Scientist: The target is the Arf-GAP domain of Xenopus laevis Arf-GAP with GTPase, ANK repeat and PH domain-containing protein 1.

Target sequence: ALALQSIRNLPGNSHCVDCDAQSPDWASLNLGALMCIECSGIHRNLGTHLSRVRSLDLDDWPPELIKVMSAIGNELANSVWEGSSQGHVKPCSESPREEKERWIRAKYEQRLFLSPLPCRD

Starting nanobody, numbered sequentially along its chain: EVKLVESGGGLVQPGGSLRLSCAASGFSIINYLVGWYRQTPGKQRDLVADITDYGSTMYGDSVKGRFTISRDNTKNTVYLQMNSLKPEDTAVYYCAAINVKNSKLKYWGQGTQVTVSS

In silico complex, binder last:
């Protein structure tokens, strides 16, 4: 209802956190981020320790989960997860699923795009 | 006419199994995410399982390990295999489909009753 609209209105949440597709309707509870349906499908293969997926459209939302999602948003999430592209090109909404999958796994499984402290690994 | 038809529900004893089917007509499920939801009277609708157009799956915590979702695009049907059923699984089970490129193309079935009772 109104509380879900506040999630959609957070900075960055008008576009998928991973591919910039407009009007993302899927959430990652771990990341506090919104993503399109195709990227949400890829996130399911990361495991719930990395990304627990929930639909804004199809699922009912208890207030505690709305509060979790209201605390972060795509802009803040990507300030952490996309600190440096490391020469990779971020996919767009029209990119093939395989390109989105390579990006998403590099981003969250390999943590390749974080800006780590020097020489740790 | 475009519709989703659930079948396979019924009465079963605790520990038993059922297989639900969600058959689509009037459109192809090839480009759709298809999911199963369940609802008991007076409660919110809960995700049971879903499966993407390319086979990636997700399960609700209470059914993980007991239920398996699968799709057969040649039969235009999605299945939910429910094993080790418990009285808590008693609910109306609904099928939903949503197009992976256009979320405005979404459909719900009318539901099938599953009752787990001794």
């Amino acid at each position: 209802a109104l509380a879900l609209q506040s999630i959609r209105n957070l900075p960055g949440n008008s576009h998928c956190v991973d591919c910039d597709a407009q009007s993302p309707d899927w959430a990652s509870l771990n990341l506090g981020a919104l993503m399109c349906i195709e990227c949400s499908g890829i996130h399911r293969n990361l495991g719930t320790h990395l990304s627990r997926v929930r639909s804004l459209d199809l699922d009912d939302w208890p207030p505690e989960l709305i509060k979790v999602m209201s605390a972060i948003g795509n802009e803040l999430a990507n300030s952490v997860w996309e600190g440096s592209s490391q020469g990779h090109v971020k996919p767009c909404s029209e990119s093939p699923r395989e390109e989105k999958e390579r990006w998403i796994r590099a981003k969250y499984e390999q943590r390749l795009f974080l800006s780590p402290l020097p020489c740790r690994d | 006419e475009v519709k989703l038809v659930e079948s396979g529900g019924g009465l079963v004893q605790p520990g038993g199994s059922l297989r639900l089917s969600c058959a689509a007509s009037g459109f192809s499920i090839i480009n759709y995410l298809v999911g199963w939801y369940r609802q008991t009277p007076g409660k919110q609708r809960d995700l049971v399982a879903d499966i993407t157009d390319y086979g990636s799956t997700m399960y609700g915590d209470s059914v993980k390990g007991r239920f398996t979702i699968s799709r057969d695009n040649t039969k235009n049907t999605v299945y939910l295999q429910m094993n080790s059923l418990k009285p808590e699984d008693t609910a109306v089970y609904y099928c939903a489909a949503i197009n992976v490129k256009n979320s405005k193309l979404k459909y719900w079935g009318q539901g099938t009753q599953v009752t787990v009772s001794s």

Colleague: The structures are computed, and every binding effect is a prediction drawn from them, not a measurement.

Scientist: Assuming the S28T+L33W+S56N+M58D variant were built, would it beat the starting nanobody at binding?

Colleague: Probably not; it is predicted to fall far short. Binder W33 spreads onto target S40, G41 and R44, and N56 adds packing on R44, but D58 loses target V53. T28 makes no steady contact. No single mutation can be blamed here.

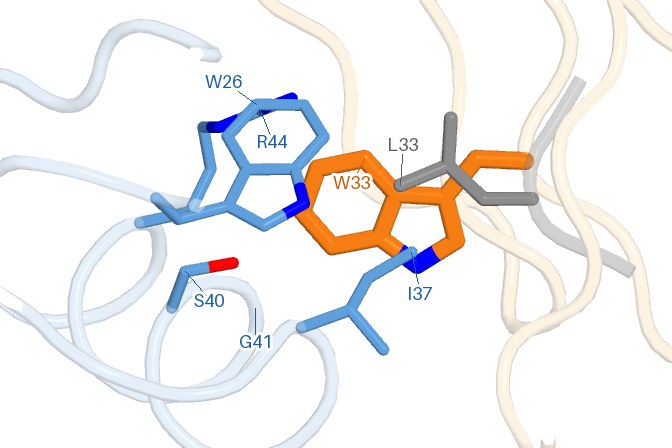
L33W, with the old side chain gray, the new one orange, and target W26, I37, S40, G41 and R44 blue. These views use one predicted model apiece and draw its polar contacts as dashes; the text counts only contacts that most of the models share.

Scientist: Is L33F+M58L+K101I+S103G a weaker or stronger partner for the target?

Colleague: Neither, by prediction. Binder F33 trades target W26 for G41 and R44, L58 loses target V53, and G103 drops the hydrogen bond to target D25. Position 101 hardly participates. Gains and losses may cancel.

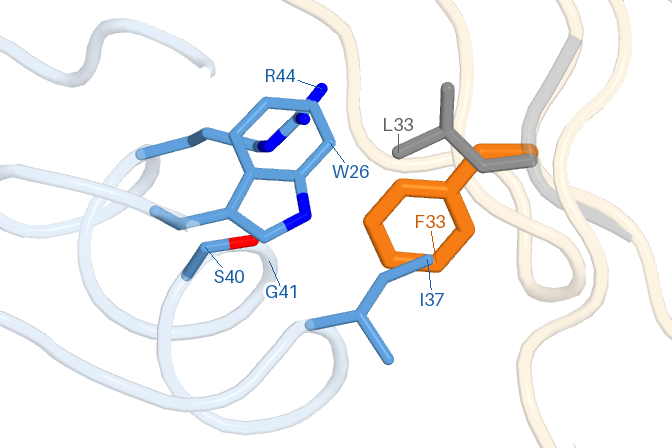
L33F beside target W26, I37, G41 and R44.

Scientist: Say what Y54E does to the interaction.

Colleague: Nothing notable; the modeled interaction holds. This CDR2 residue exchanges hydrogen bonds to the backbone of target G41 and I42 for a salt bridge with R97. Repulsion from nearby target E38 may limit the benefit.

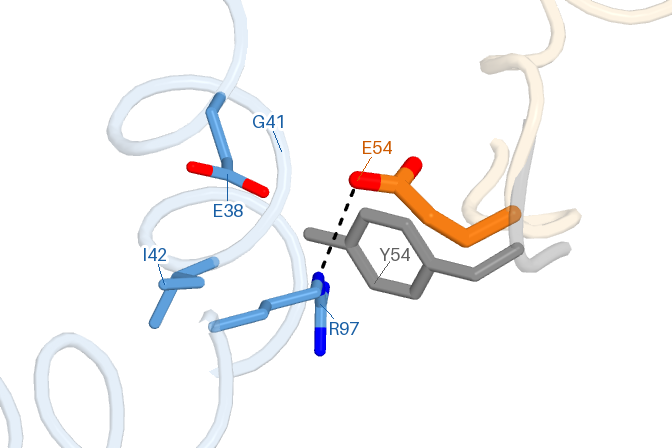
Y54E with target E38, G41, I42 and R97.

Scientist: After M58D, does the binder attach better than before?

Colleague: No, it is predicted to attach less well. The CDR2 methionine rests against target R44 and V53, whereas aspartate forms a salt bridge with R52. That charge pair apparently cannot replace the longer side chain's packing.

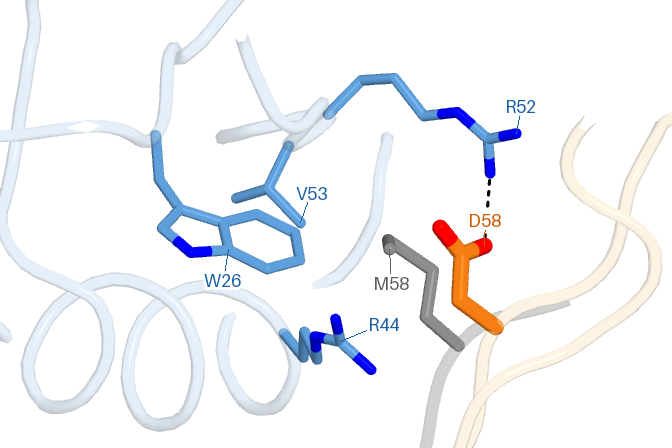
M58D near target R44, R52 and V53.

Scientist: Would K106Y, if built, beat the best design so far?

Colleague: Probably not; they are computed to be even. In CDR3, a salt bridge to target D57 gives way to packing against D57 and L58, seemingly a fair exchange.

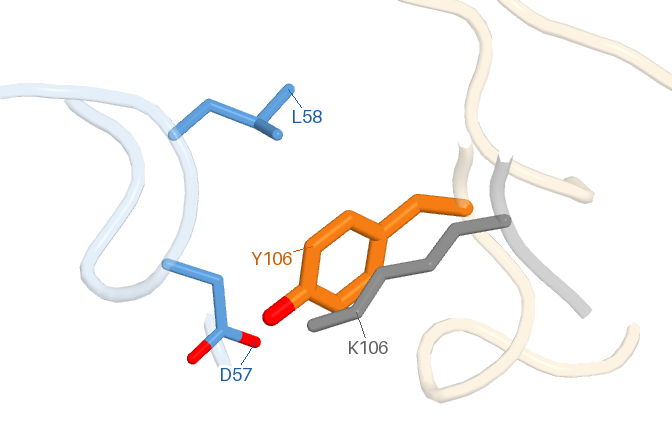
K106Y beside target D57 and L58.

Scientist: Is Y54D+S56N+M58L+K101I a weaker or stronger partner?

Colleague: Apparently neither, in the models. Binder D54 pairs with target R97 but loses tyrosine's backbone bonds. N56 keeps the hydrogen bond to target N45, L58 preserves packing on target R44 and V53, and I101 has no lasting contact.

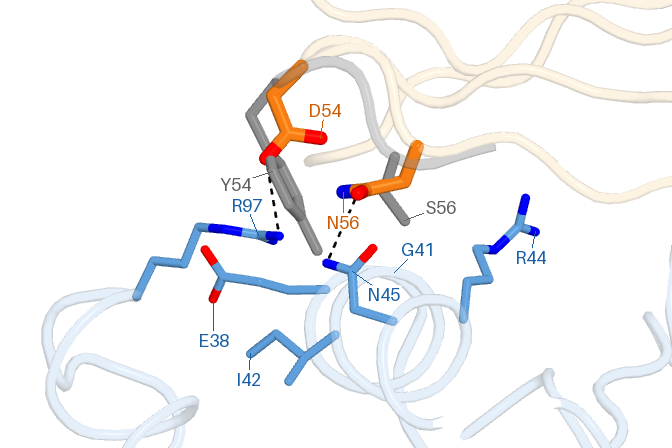
S56N+Y54D with target G41, R44, N45 and R97.

Scientist: What does Y54D alone do to the interaction?

Colleague: Predicted binding holds. Aspartate again pairs with target R97, while the bonds to the G41 and I42 backbone disappear. As with glutamate, the salt bridge seems only to compensate.

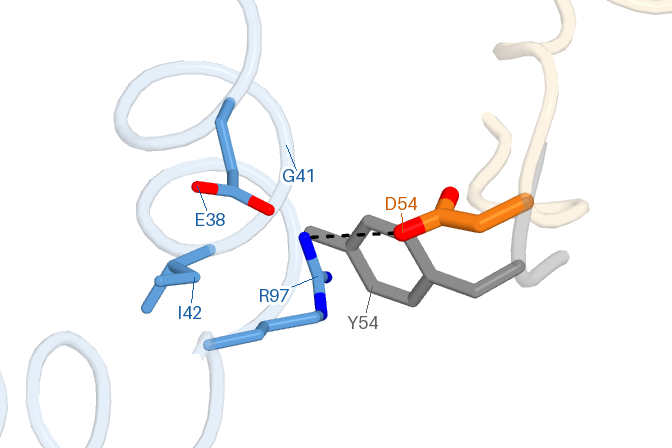
Y54D near target E38, G41, I42 and R97.

Scientist: Does the binder attach better after Y54H+S56D+M58W+V100F?

Colleague: No, it is expected to attach far less well. Binder D56 gains a salt bridge to target R97 and F100 reaches target E38, but H54 loses the backbone bonds and W58 trades target V53 for T48. Framework contacts with target L58 and D60 also vanish, so the combination may disturb the wider fit.

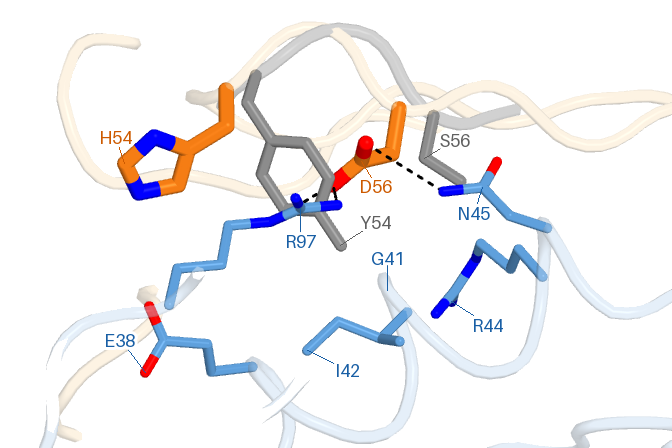
S56D+Y54H among target G41, R44, N45 and R97.

Scientist: Assuming L33Q were built, would it outdo the best design so far?

Colleague: Most likely, yes; predicted binding improves, so Q33 is carried forward. This CDR1 residue keeps target I37 and leaves W26. Elsewhere, binder L47 gains a backbone hydrogen bond to target D59, and binder I98 meets target I37. The benefit may be indirect, since glutamine's own contacts don't explain it.

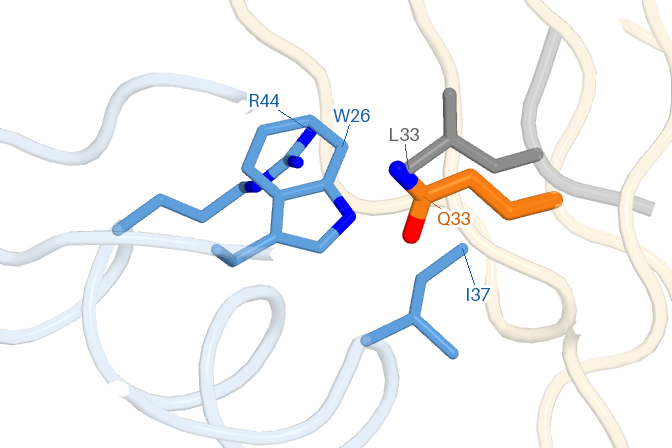
L33Q with target W26, I37 and R44.

Scientist: On that design, does D50W+Y54Q+S56Y+T57W make a weaker or stronger partner?

Colleague: Far weaker, by prediction. Binder W50 packs against target W26, R44 and L58 but forfeits the R44 salt bridge, a plausible cost. Q54 loses tyrosine's hydrogen bonds, Y56 bonds to target R44's backbone instead of N45, and W57 finds no steady partner.

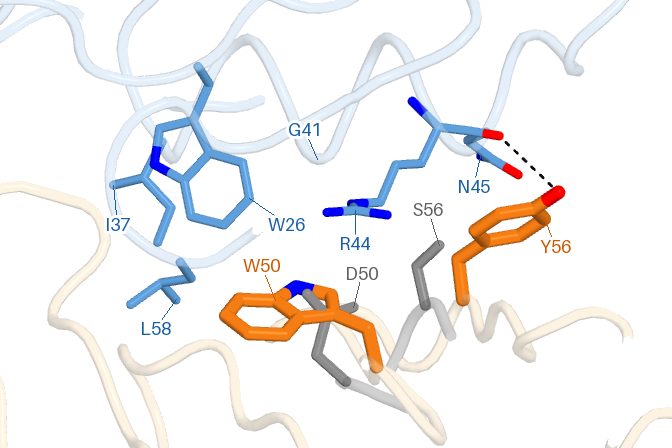
D50W+S56Y near target W26, R44, N45 and L58.

Scientist: Say what S56V does to the interaction.

Colleague: It tightens the modeled interaction, and V56 joins Q33. Serine's hydrogen bond to target N45 gives way to packing on R44 and N45. A small nonpolar side chain seems to suit the carbon portions of these helix residues.

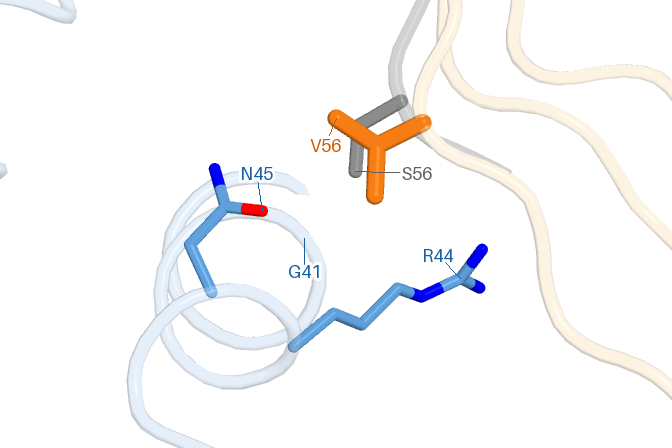
S56V beside target G41, R44 and N45.

Scientist: With Q33I, does the binder attach better than before?

Colleague: No, it is predicted to attach far less well. Isoleucine touches target W26 as well as I37, while binder R45 loses hydrogen bonds to the backbone of target D57 and L58. Branching near the backbone may fit poorly at 33, though the local contacts don't explain so large a drop.

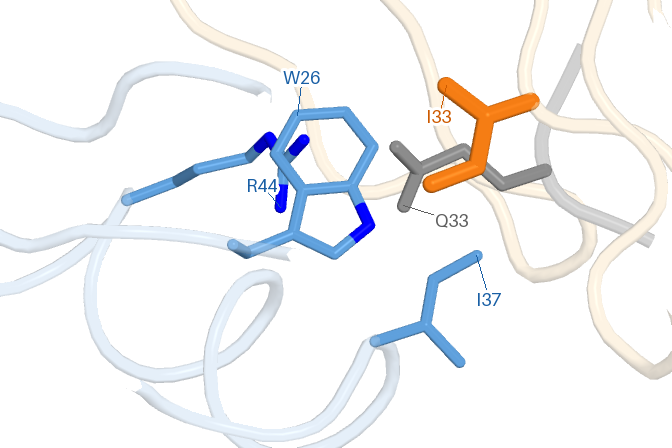
Q33I with target W26, I37 and R44.

Scientist: If D50W+Y54E+M58D+V100K were built, would it beat the best design so far?

Colleague: Probably not; its computed binding falls short, and the pose shifts. Binder W50 again sacrifices the salt bridge to target R44. New bridges from D58 to target R44 and from E54 to target R97 apparently don't make up the difference, and binder K100 only grazes the surface.

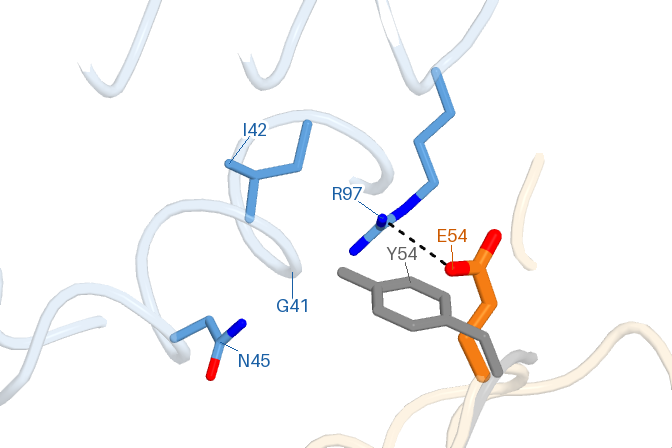
Y54E near target G41, I42, N45 and R97.

Scientist: Is D50W+I98L+K101W+S103R a weaker or stronger partner?

Colleague: Far weaker, the prediction suggests. The binder cannot be placed reliably, so its new contacts are unknown. The replaced residues supply salt bridges to target R44 and E38, packing on I37 and L58, and a hydrogen bond to D25; losing any might matter.

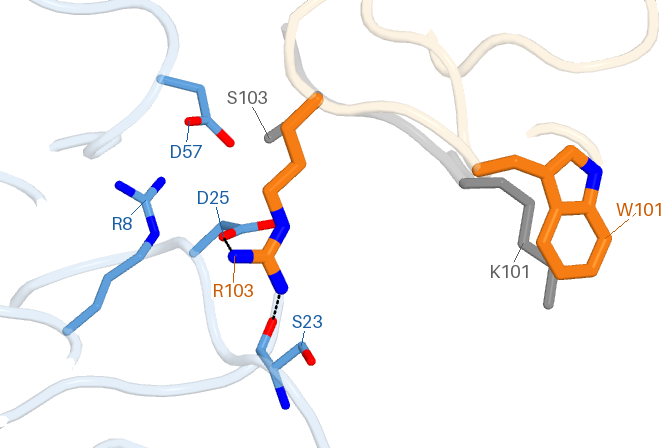
S103R+K101W, with the old binder overlaid on the new pose, near target R8, S23, D25 and D57.

Scientist: What does I30K+Q33L+M58Q+N99S do to the interaction?

Colleague: It tightens the predicted interaction slightly, and all four mutations are kept. Binder Q58 leaves target W26 but still packs on R44 and V53, adding a hydrogen bond to V53's backbone. L33 regains target W26, while K30 and S99 make little or no contact. Glutamine's bond may help, but no variant isolates it.

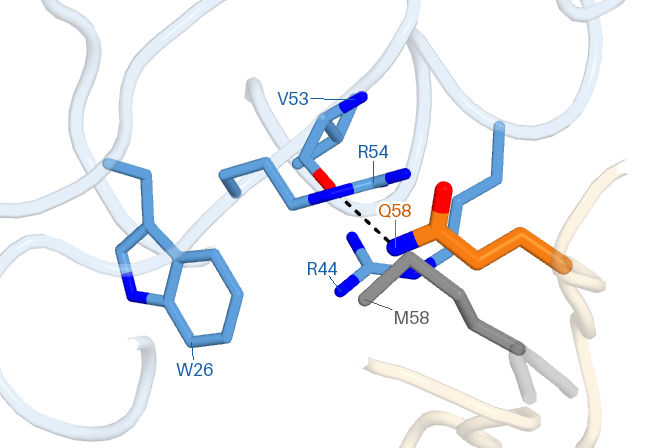
M58Q with target W26, R44, V53 and R54.

Scientist: Which design is best overall?

Colleague: That one, predicted to bind far better than the start, with a confidently modeled interface. It carries I30K+S56V+M58Q+N99S, with position 33 back to leucine.

Final sequence: EVKLVESGGGLVQPGGSLRLSCAASGFSIKNYLVGWYRQTPGKQRDLVADITDYGVTQYGDSVKGRFTISRDNTKNTVYLQMNSLKPEDTAVYYCAAISVKNSKLKYWGQGTQVTVSS

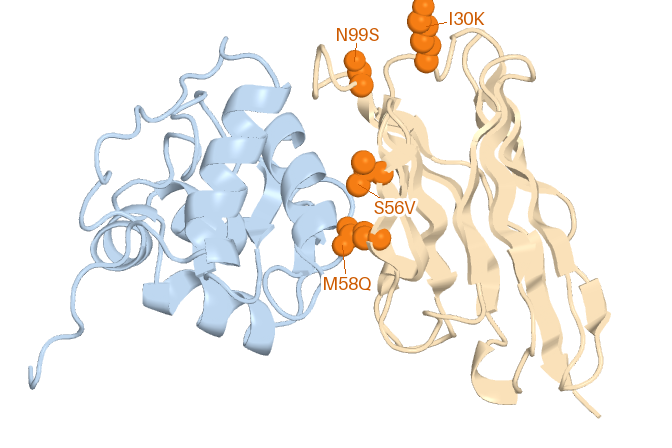
The final complex, with the target pale blue, the binder pale orange and side chains differing from the start as orange spheres.

Scientist: What does this target want from a binder?

Colleague: The predictions favor surrounding target R44 with CDR2: aspartate at 50 for the salt bridge, compact valine at 56, and glutamine or methionine at 58 to reach target V53. Binder position 54 meets target R97 and tolerates tyrosine or an acid. Position 33, against target I37, suits glutamine or, in the final combination, leucine.

The framework carries much of the remaining interface. Binder Y37 and W108, joined by CDR3's I98, provide hydrophobic packing around target L58, while binder R45 and D61 pair with target D60 and R52, respectively. Binder position 106 accepts lysine or tyrosine beside target D57.

The predictions disfavor isoleucine at 33 and aspartate at 58. Every variant with tryptophan at 33, 50 or 58 also fares worse, though always alongside other mutations, so be wary of adding bulk at the expense of existing contacts.